# Side-chain edits in a minibinder against a Cyclo-malto-dextrinase C-terminal domain-containing protein

The target was a Cyclo-malto-dextrinase C-terminal domain-containing protein from Bacteroidaceae.

Target sequence: MEKKTVKYHIPQHGIYMYARTNSGKTELIVLNSTNTEQVVANKYYRMMTNDSKSGKELVSGKKIDLTRNMTVGARQSLIIEL

Starting binder: DLEELIELLKELANLKPTDVEKHNDLMIKVGEKQEKEFGLNEILEIELDDENNALYVSVYDEDKGRYVRIRRFSQ

Modelled complex:
């Protein structure tokens, strides 16, 4: 049985968060659509991370600490494997 | 309205995030519709239930600490 869920969240203006879970694996996509670097307080995005403490950003290969505030650069998109 | 938002979310779910330009454009379209319909700091959850040929839409209710189903569609 395939059961798919998607979640979409706008924690602040210009920051769009989209989470999708397929076969138990969740990808979190974060987009800053503005020309200004933004910081998203952990309490405003942590509901999208399924209580994960870290994720792997797929473009950079870097580990993201999901217990801290998240910095998203101007026009940056992040693809985070949870 | 809500039906259009749901169709955009379905389309977004079928795109590869690595198709960055197209995916980002669609994320912005979804975000604009969701902000207009629900405002900021609302989490929209869509659940596809192929077994019952149905689609459920939920919004997170902070007062109850859980998602609350706001709409059901038959497909």
């Amino acid at each position: 049985m395939e059961k798919k869920t998607v979640k979409y969240h706008i924690p602040q203006h210009g920051i769009y968060m989209y989470a999708r879970t397929n076969s138990g694996k969740t990808e979190l996509i974060v987009l800053n659509s503005t020309n200004t670097e933004q910081v998203v307080a952990n309490k405003y995005y942590r509901m999208m991370t399924n209580d994960s403490k870290s994720g792997k950003e797929l473009v950079s290969g870097k580990k993201i600490d999901l217990t801290r505030n998240m910095t998203v650069g101007a026009r940056q998109s992040l693809i985070i494997e949870l | 309205d809500l039906e259009e938002l749901i169709e955009l979310l379905k389309e977004l779910a079928n795109l590869k995030p690595t198709d960055v330009e197209k995916h980002n454009d669609l994320m912005i379209k979804v975000g604009e519709k969701q902000e207009k319909e629900f405002g900021l700091n609302e989490i929209l959850e869509i659940e596809l239930d192929d077994e019952n040929n149905a689609l459920y839409v939920s919004v997170y209710d902070e007062d109850k600490g859980r998602y609350v189903r706001i709409r059901r569609f038959s497909q």

Nothing was measured in a lab: structures and effects alike were computer predictions.

## Leu12Tyr and Ile46Asp

In the binder's first helix, Leu12 rested against target Tyr8 and Tyr18, while Ile46, in its first strand, met target Val6 through packing and a backbone hydrogen bond. The mutant was predicted to destabilize the complex severely, so the starting design stayed. No reliable pose emerged; tyrosine may have been too bulky, or aspartate too polar beside valine.

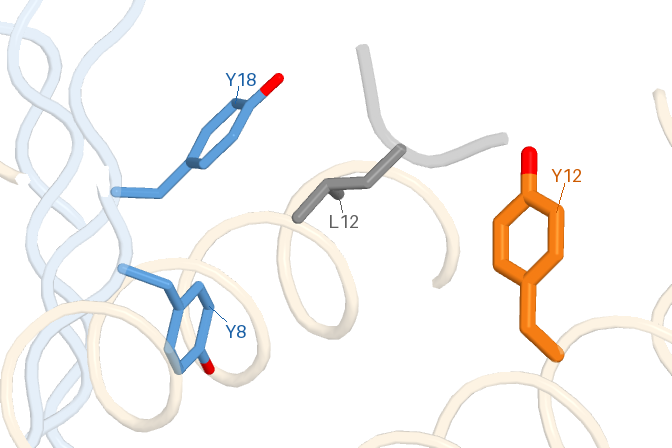
Leu12Tyr, overlaid on the earlier pose, with the old side chain gray, the new one orange, and target Tyr8 and Tyr18 blue. The close-ups each come from a single predicted structure, whose polar contacts are dashed; the text follows the consensus of the predictions, so the two can differ.

## Ile28Phe and Leu44Met

Ile28, in the binder's second helix, touched target Tyr16, Leu31 and Ser33, and first-strand Leu44 paired backbones with target Tyr8. This mutant underperformed in silico and was dropped. Met44 kept the pairing, but Phe28 reached only Ser33, suggesting that the ring fitted this patch poorly.

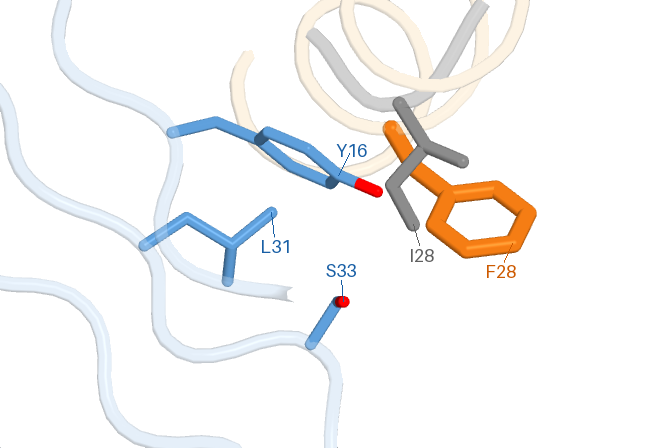
Ile28Phe with target Tyr16, Leu31 and Ser33.

## Leu15Ile and Glu42Lys

The backbone of binder loop residue Leu15 hydrogen-bonded to target Arg20, while first-strand Glu42 grazed target Tyr8, His9 and Ile10. The modelled interaction got stronger, and both edits were carried forward. Ile15 only brushed Arg20 and Lys42 remained peripheral, so contacts did not explain the gain, although the charge reversal may have acted at longer range.

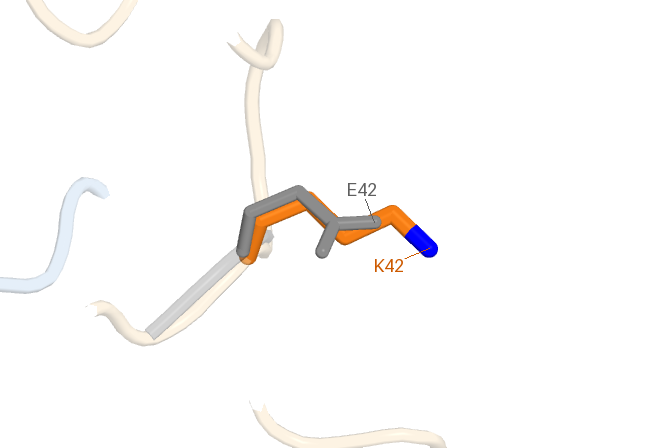
Glu42Lys, with no target residue near enough to draw.

## Ile46Phe and Glu47Asp

On the binder's first strand, Ile46 paired with target Val6, and Glu47 touched target Thr5 and formed a salt bridge with Lys3. The edits were predicted to weaken binding and were discarded. Phe46 preserved the pairing, whereas Asp47 hydrogen-bonded to Thr5 and lost the bridge, perhaps because it was shorter. The ring's bulk could also have contributed.

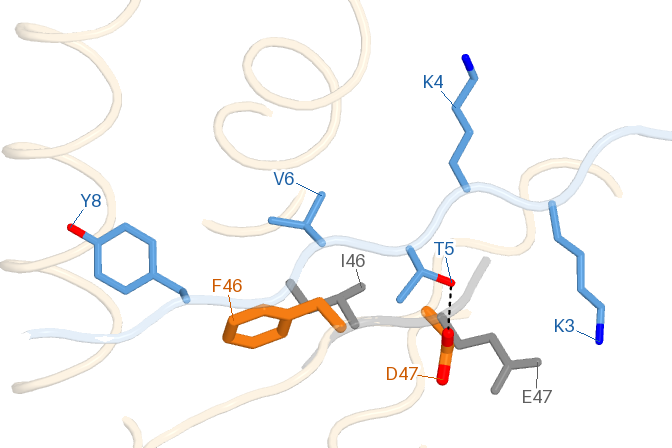
Ile46Phe and Glu47Asp with target Lys3, Lys4, Thr5, Val6 and Tyr8.

## His23Ala and Leu44Ile

His23, in the binder's second helix, lay against target Tyr18 and Ile29, and Leu44 paired with target Tyr8. By the model, the mutant was about as likely to bind as the best design so far, which was retained. Ile44 kept the pairing and Ala23 made no lasting contact, implying that the histidine contributed little.

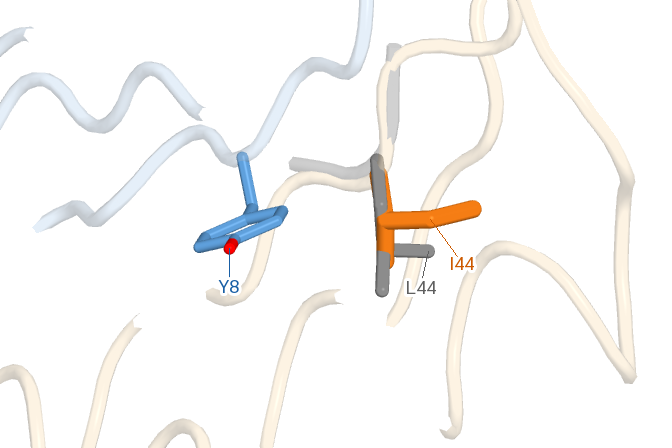
Leu44Ile beside target Tyr8.

## Leu12Ile and Leu48Ile

Binder Leu12 contacted target Tyr8 and Tyr18, while first-strand Leu48 touched target Lys4 and paired with its backbone. Binding was predicted to weaken sharply, and neither edit was kept. Ile12 lost Tyr18, and Ile48 retained only the backbone bond. Branching closer to the backbone may have left position 12 unable to fill its space against the tyrosines.

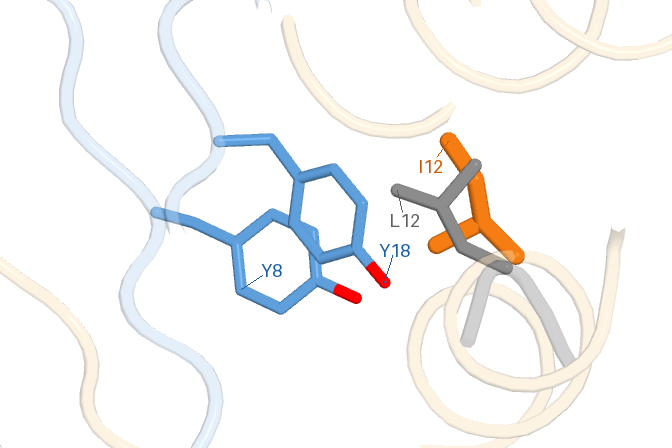
Leu12Ile with target Tyr8 and Tyr18.

## Leu48Val and Glu62Val

Binder Leu48 packed and paired with target Lys4, whereas loop residue Glu62 had no consistent partner. The mutant outperformed the best design so far in silico and replaced it. Val48 held the backbone bond, and Val62 reached target Tyr44 and Met47, plausibly burying more hydrophobic surface. Binder Leu9 also gained target Tyr18, and binder Asn24 hydrogen-bonded to target Ser77.

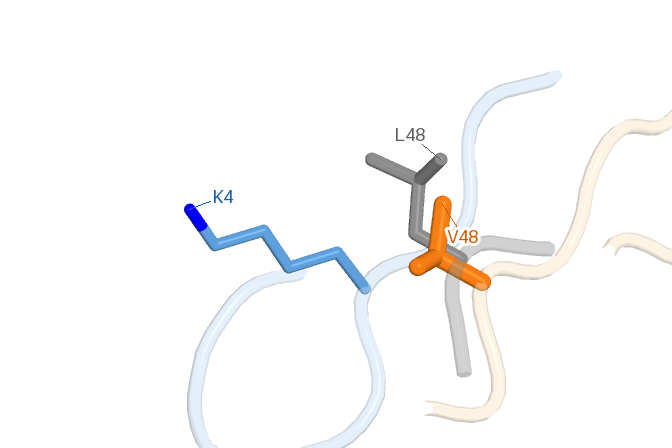
Leu48Val beside target Lys4.

## Leu12Val and Ile46Leu

Binder Leu12 now leaned on target Tyr18, and Ile46 packed and paired with target Val6. These edits made binding less likely, by the model, and were rejected. Val12 still touched Tyr18, while Leu46 kept only its backbone bond. Both replacements were hydrophobic, so shape probably mattered at one site or both.

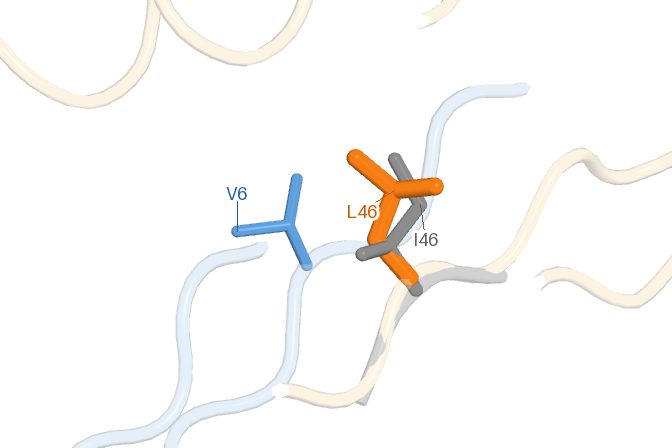
Ile46Leu beside target Val6.

## Lys42Glu and Val62Glu

Binder Lys42 skimmed target Tyr8, His9 and Ile10, and Val62 sat against target Tyr44 and Met47. Restoring both glutamates was predicted to destabilize the complex greatly, so lysine and valine stayed. Glu62 lost the hydrophobic contacts, while Glu42 remained marginal. Because Ile15 and Val48 were still present, the earlier gains probably depended on Lys42, Val62 or both.

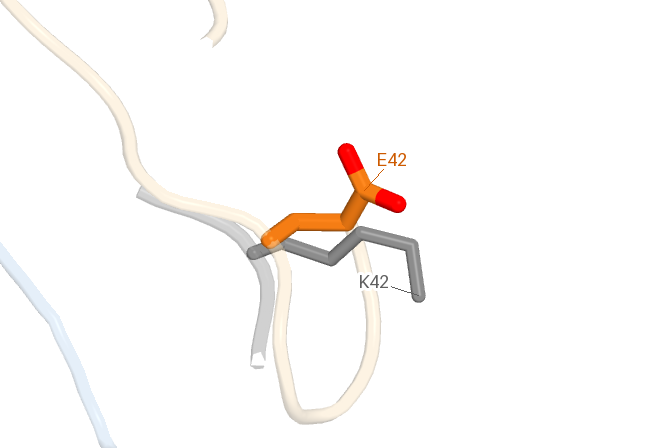
Lys42Glu, with no target residue within drawing distance.

## Leu44Lys and Glu45Phe

Binder Leu44 paired with target Tyr8, and its neighbour Glu45 lay along target Lys7. The modelled interaction became far weaker, and the mutant was set aside. Both contacts survived, but binder Gln34 and Asn41 lost hydrogen bonds to the target backbone. Adding a positive charge and removing a negative one may have been unfavorable beside this lysine-rich target strand.

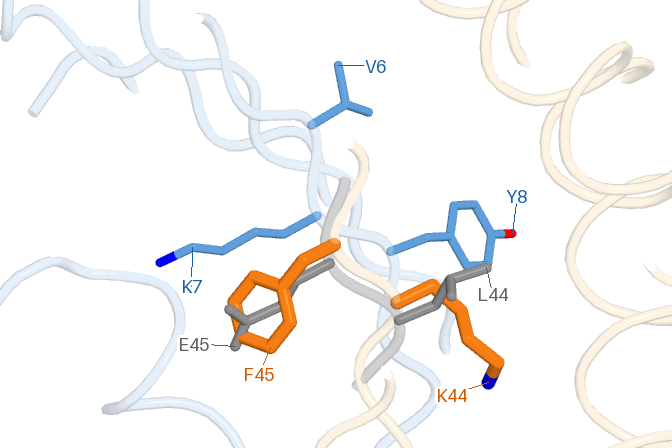
Leu44Lys and Glu45Phe with target Val6, Lys7 and Tyr8.

## Leu40Ser and Asp49Ser

Binder loop residue Leu40 covered target Ile10 and Gln12, while first-strand Asp49 scarcely reached target Lys3. In silico, the mutant underperformed and was not kept. Ser40 only grazed Ile10, Ser49 had no regular partner, and binder Asn41 lost target Pro11. Serine was possibly too small to replace the leucine's packing.

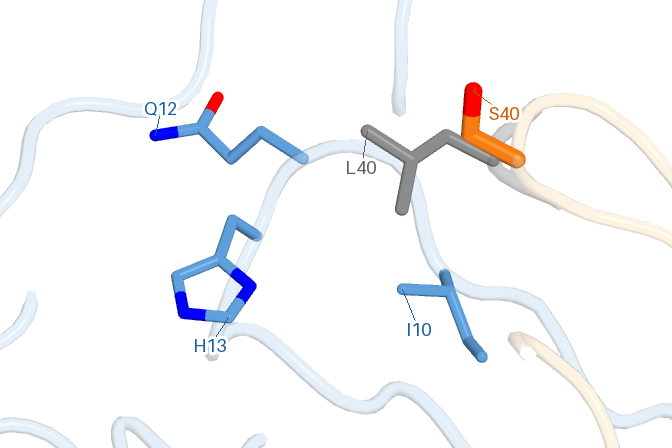
Leu40Ser with target Ile10, Gln12 and His13.

## Leu44Met and Ile46Trp

Binder Leu44 and Ile46 paired with target Tyr8 and Val6, respectively, with Ile46 also packing against Val6. Predicted to destabilize the complex, these edits were dropped. All those contacts persisted, leaving the decline unexplained. Leu44Met had now appeared in two poorer mutants, but never alone.

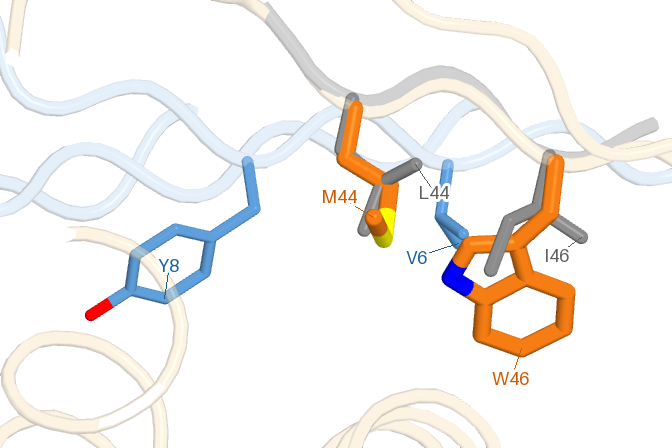
Ile46Trp and Leu44Met with target Val6 and Tyr8.

## Met27Leu and Leu44Trp

From the binder's second helix, Met27 spanned target Tyr16, Tyr18, Ile29 and Leu31; its backbone, like that of Leu44, hydrogen-bonded to target Tyr8. By the model, the mutant was far less likely to bind, and it was discarded. Both bonds remained, but Leu27 lost Tyr16 and Ile29 while gaining packing against Tyr8. Long, flexible methionine probably suited this broad patch better, although bulky Trp44 could also have been responsible.

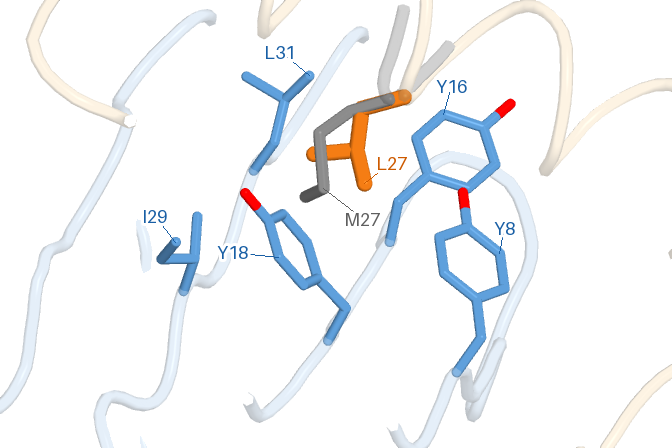
Met27Leu with target Tyr8, Tyr16, Tyr18, Ile29 and Leu31.

## Leu40Met and Tyr60Phe

Binder Leu40 touched target Ile10 and Gln12, while second-strand Tyr60 made no sustained target contact. Predicted binding was essentially unchanged, and the edits were not adopted. Met40 kept both partners and added target His13, and Phe60 stayed unengaged. Another long hydrophobic side chain apparently served equally well at position 40.

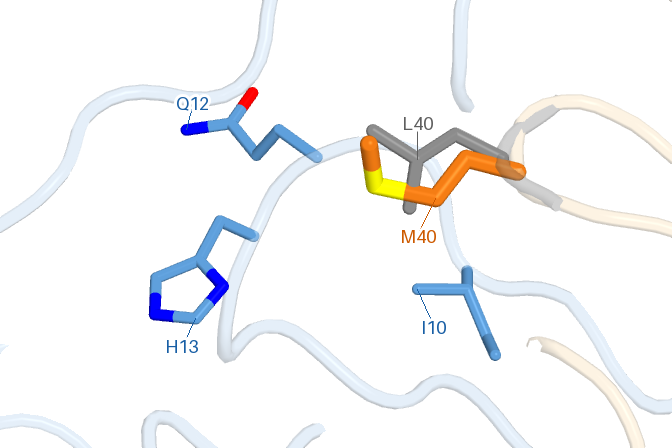
Leu40Met with target Ile10, Gln12 and His13.

## Leu40Gln and Glu45Gln

Binder Leu40 rested on target Ile10 and Gln12, and Glu45 on target Lys7. The mutant roughly tied in silico with the best design so far, which stayed. Gln40 retained only Gln12, while Gln45 kept Lys7 and added target Thr5. Side-chain length may have mattered more than hydrophobicity at position 40, and the charge at 45 seemed dispensable.

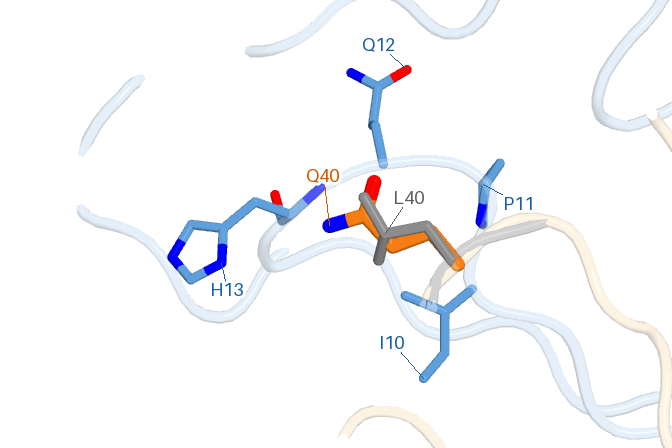
Leu40Gln with target Ile10, Pro11, Gln12 and His13.

## Ala13Gly and Gln34Phe

In the binder's first helix, the Ala13 backbone hydrogen-bonded to target Tyr18 and Arg20. Second-helix Gln34 touched target Tyr8 and Ile10 and bonded to the Tyr8 backbone. Together the edits were predicted to stabilize the complex, and both were kept. Gly13 retained only Arg20 and Phe34 only Ile10. Several other hydrogen bonds disappeared, but the binder's Lys42 backbone gained one to target His9. A nonpolar ring against Ile10 may have outweighed the losses, though neither edit was tested alone.

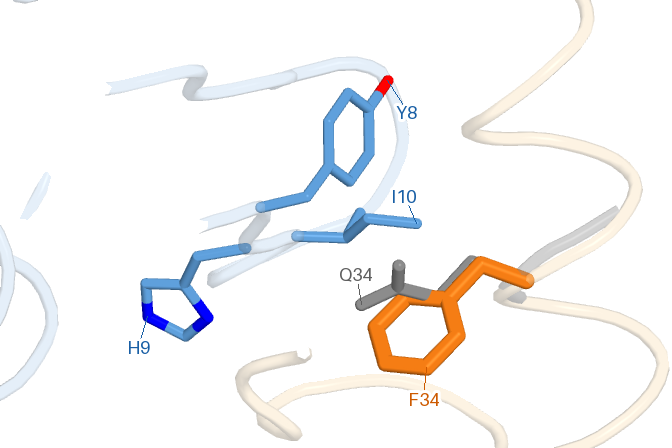
Gln34Phe with target Tyr8, His9 and Ile10.

## Val30Trp and Glu32Ile

In the binder's second helix, Val30 abutted target Tyr8, and Glu32 lightly brushed target Tyr16. The modelled interaction got much weaker, and the mutant was rejected. The new residues kept the same partners, so contacts offered no explanation. Tryptophan may have crowded Tyr8, or isoleucine may have suited the helix surface poorly.

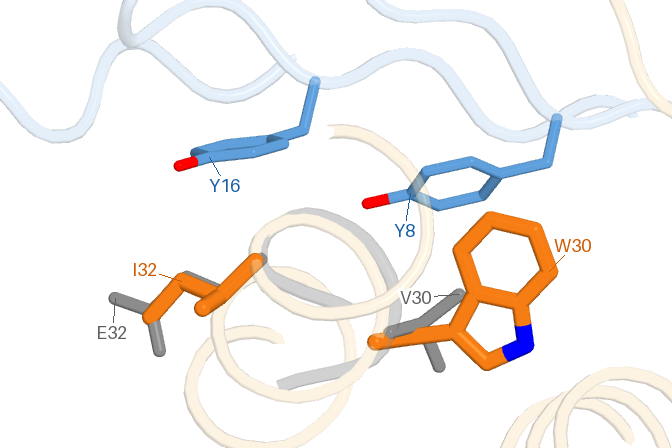
Val30Trp and Glu32Ile with target Tyr8 and Tyr16.

## Leu40Ile and Glu47Gln

Binder Leu40 contacted target Ile10, Gln12 and His13, while Glu47 touched target Thr5 and formed the salt bridge with Lys3. The predicted stability of the complex hardly moved, and neither edit was retained. Ile40 kept the same partners, but Gln47 only skimmed target Lys4 and Thr5. The bridge therefore seemed dispensable, and its loss alone was unlikely to explain the earlier result for Ile46Phe with Glu47Asp.

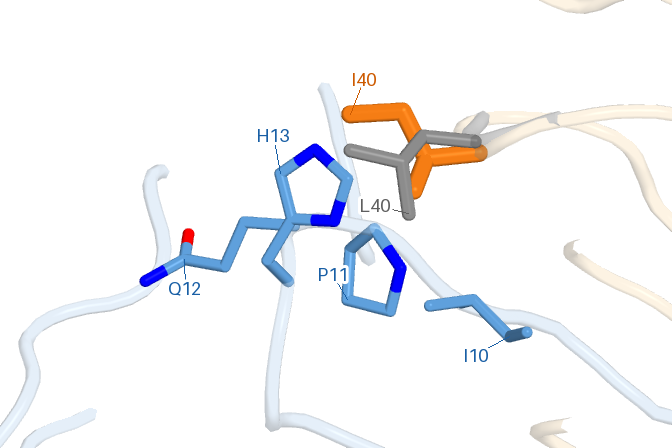
Leu40Ile with target Ile10, Pro11, Gln12 and His13.

## The final design and what the predictions favored

The best design overall carried Ala13Gly, Leu15Ile, Gln34Phe, Glu42Lys, Leu48Val and Glu62Val. It far outperformed the starting design in silico, and its interface was predicted with confidence.

Final binder: DLEELIELLKELGNIKPTDVEKHNDLMIKVGEKFEKEFGLNKILEIEVDDENNALYVSVYDVDKGRYVRIRRFSQ

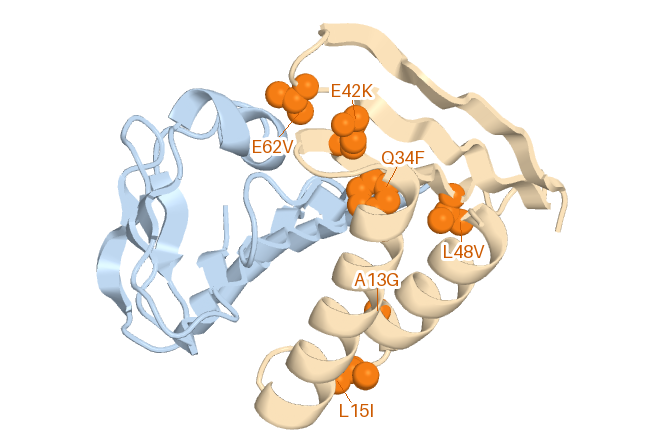
The final complex, with the target pale blue, the binder pale orange, and side chains that differ from the start as orange spheres.

The predictions favored a binder strand whose residues 41, 44, 46 and 48 paired backbones with target Ile10, Tyr8, Val6 and Lys4. Beside it, they favored closely fitting hydrophobic side chains on the helices: Leu9, Leu12 and Val30 around target Tyr8 and Tyr18, and Met27 and Ile28 across the target patch of Tyr16, Ile29 and Leu31. Gains accompanied phenylalanine at 34 against target Ile10, valine at 62 near target Met47, and lysine at 42. Position 40 accepted leucine, isoleucine, methionine or glutamine, and glutamine could replace glutamate at 45 or 47.

The predictions disfavored mutants that replaced binder Leu12, Met27 or Ile46, placed aromatic rings at 28, 30, 44 or 45, put lysine or methionine at 44, or shrank 40 to serine. Because edits came in pairs, these preferences at single positions remained inferences.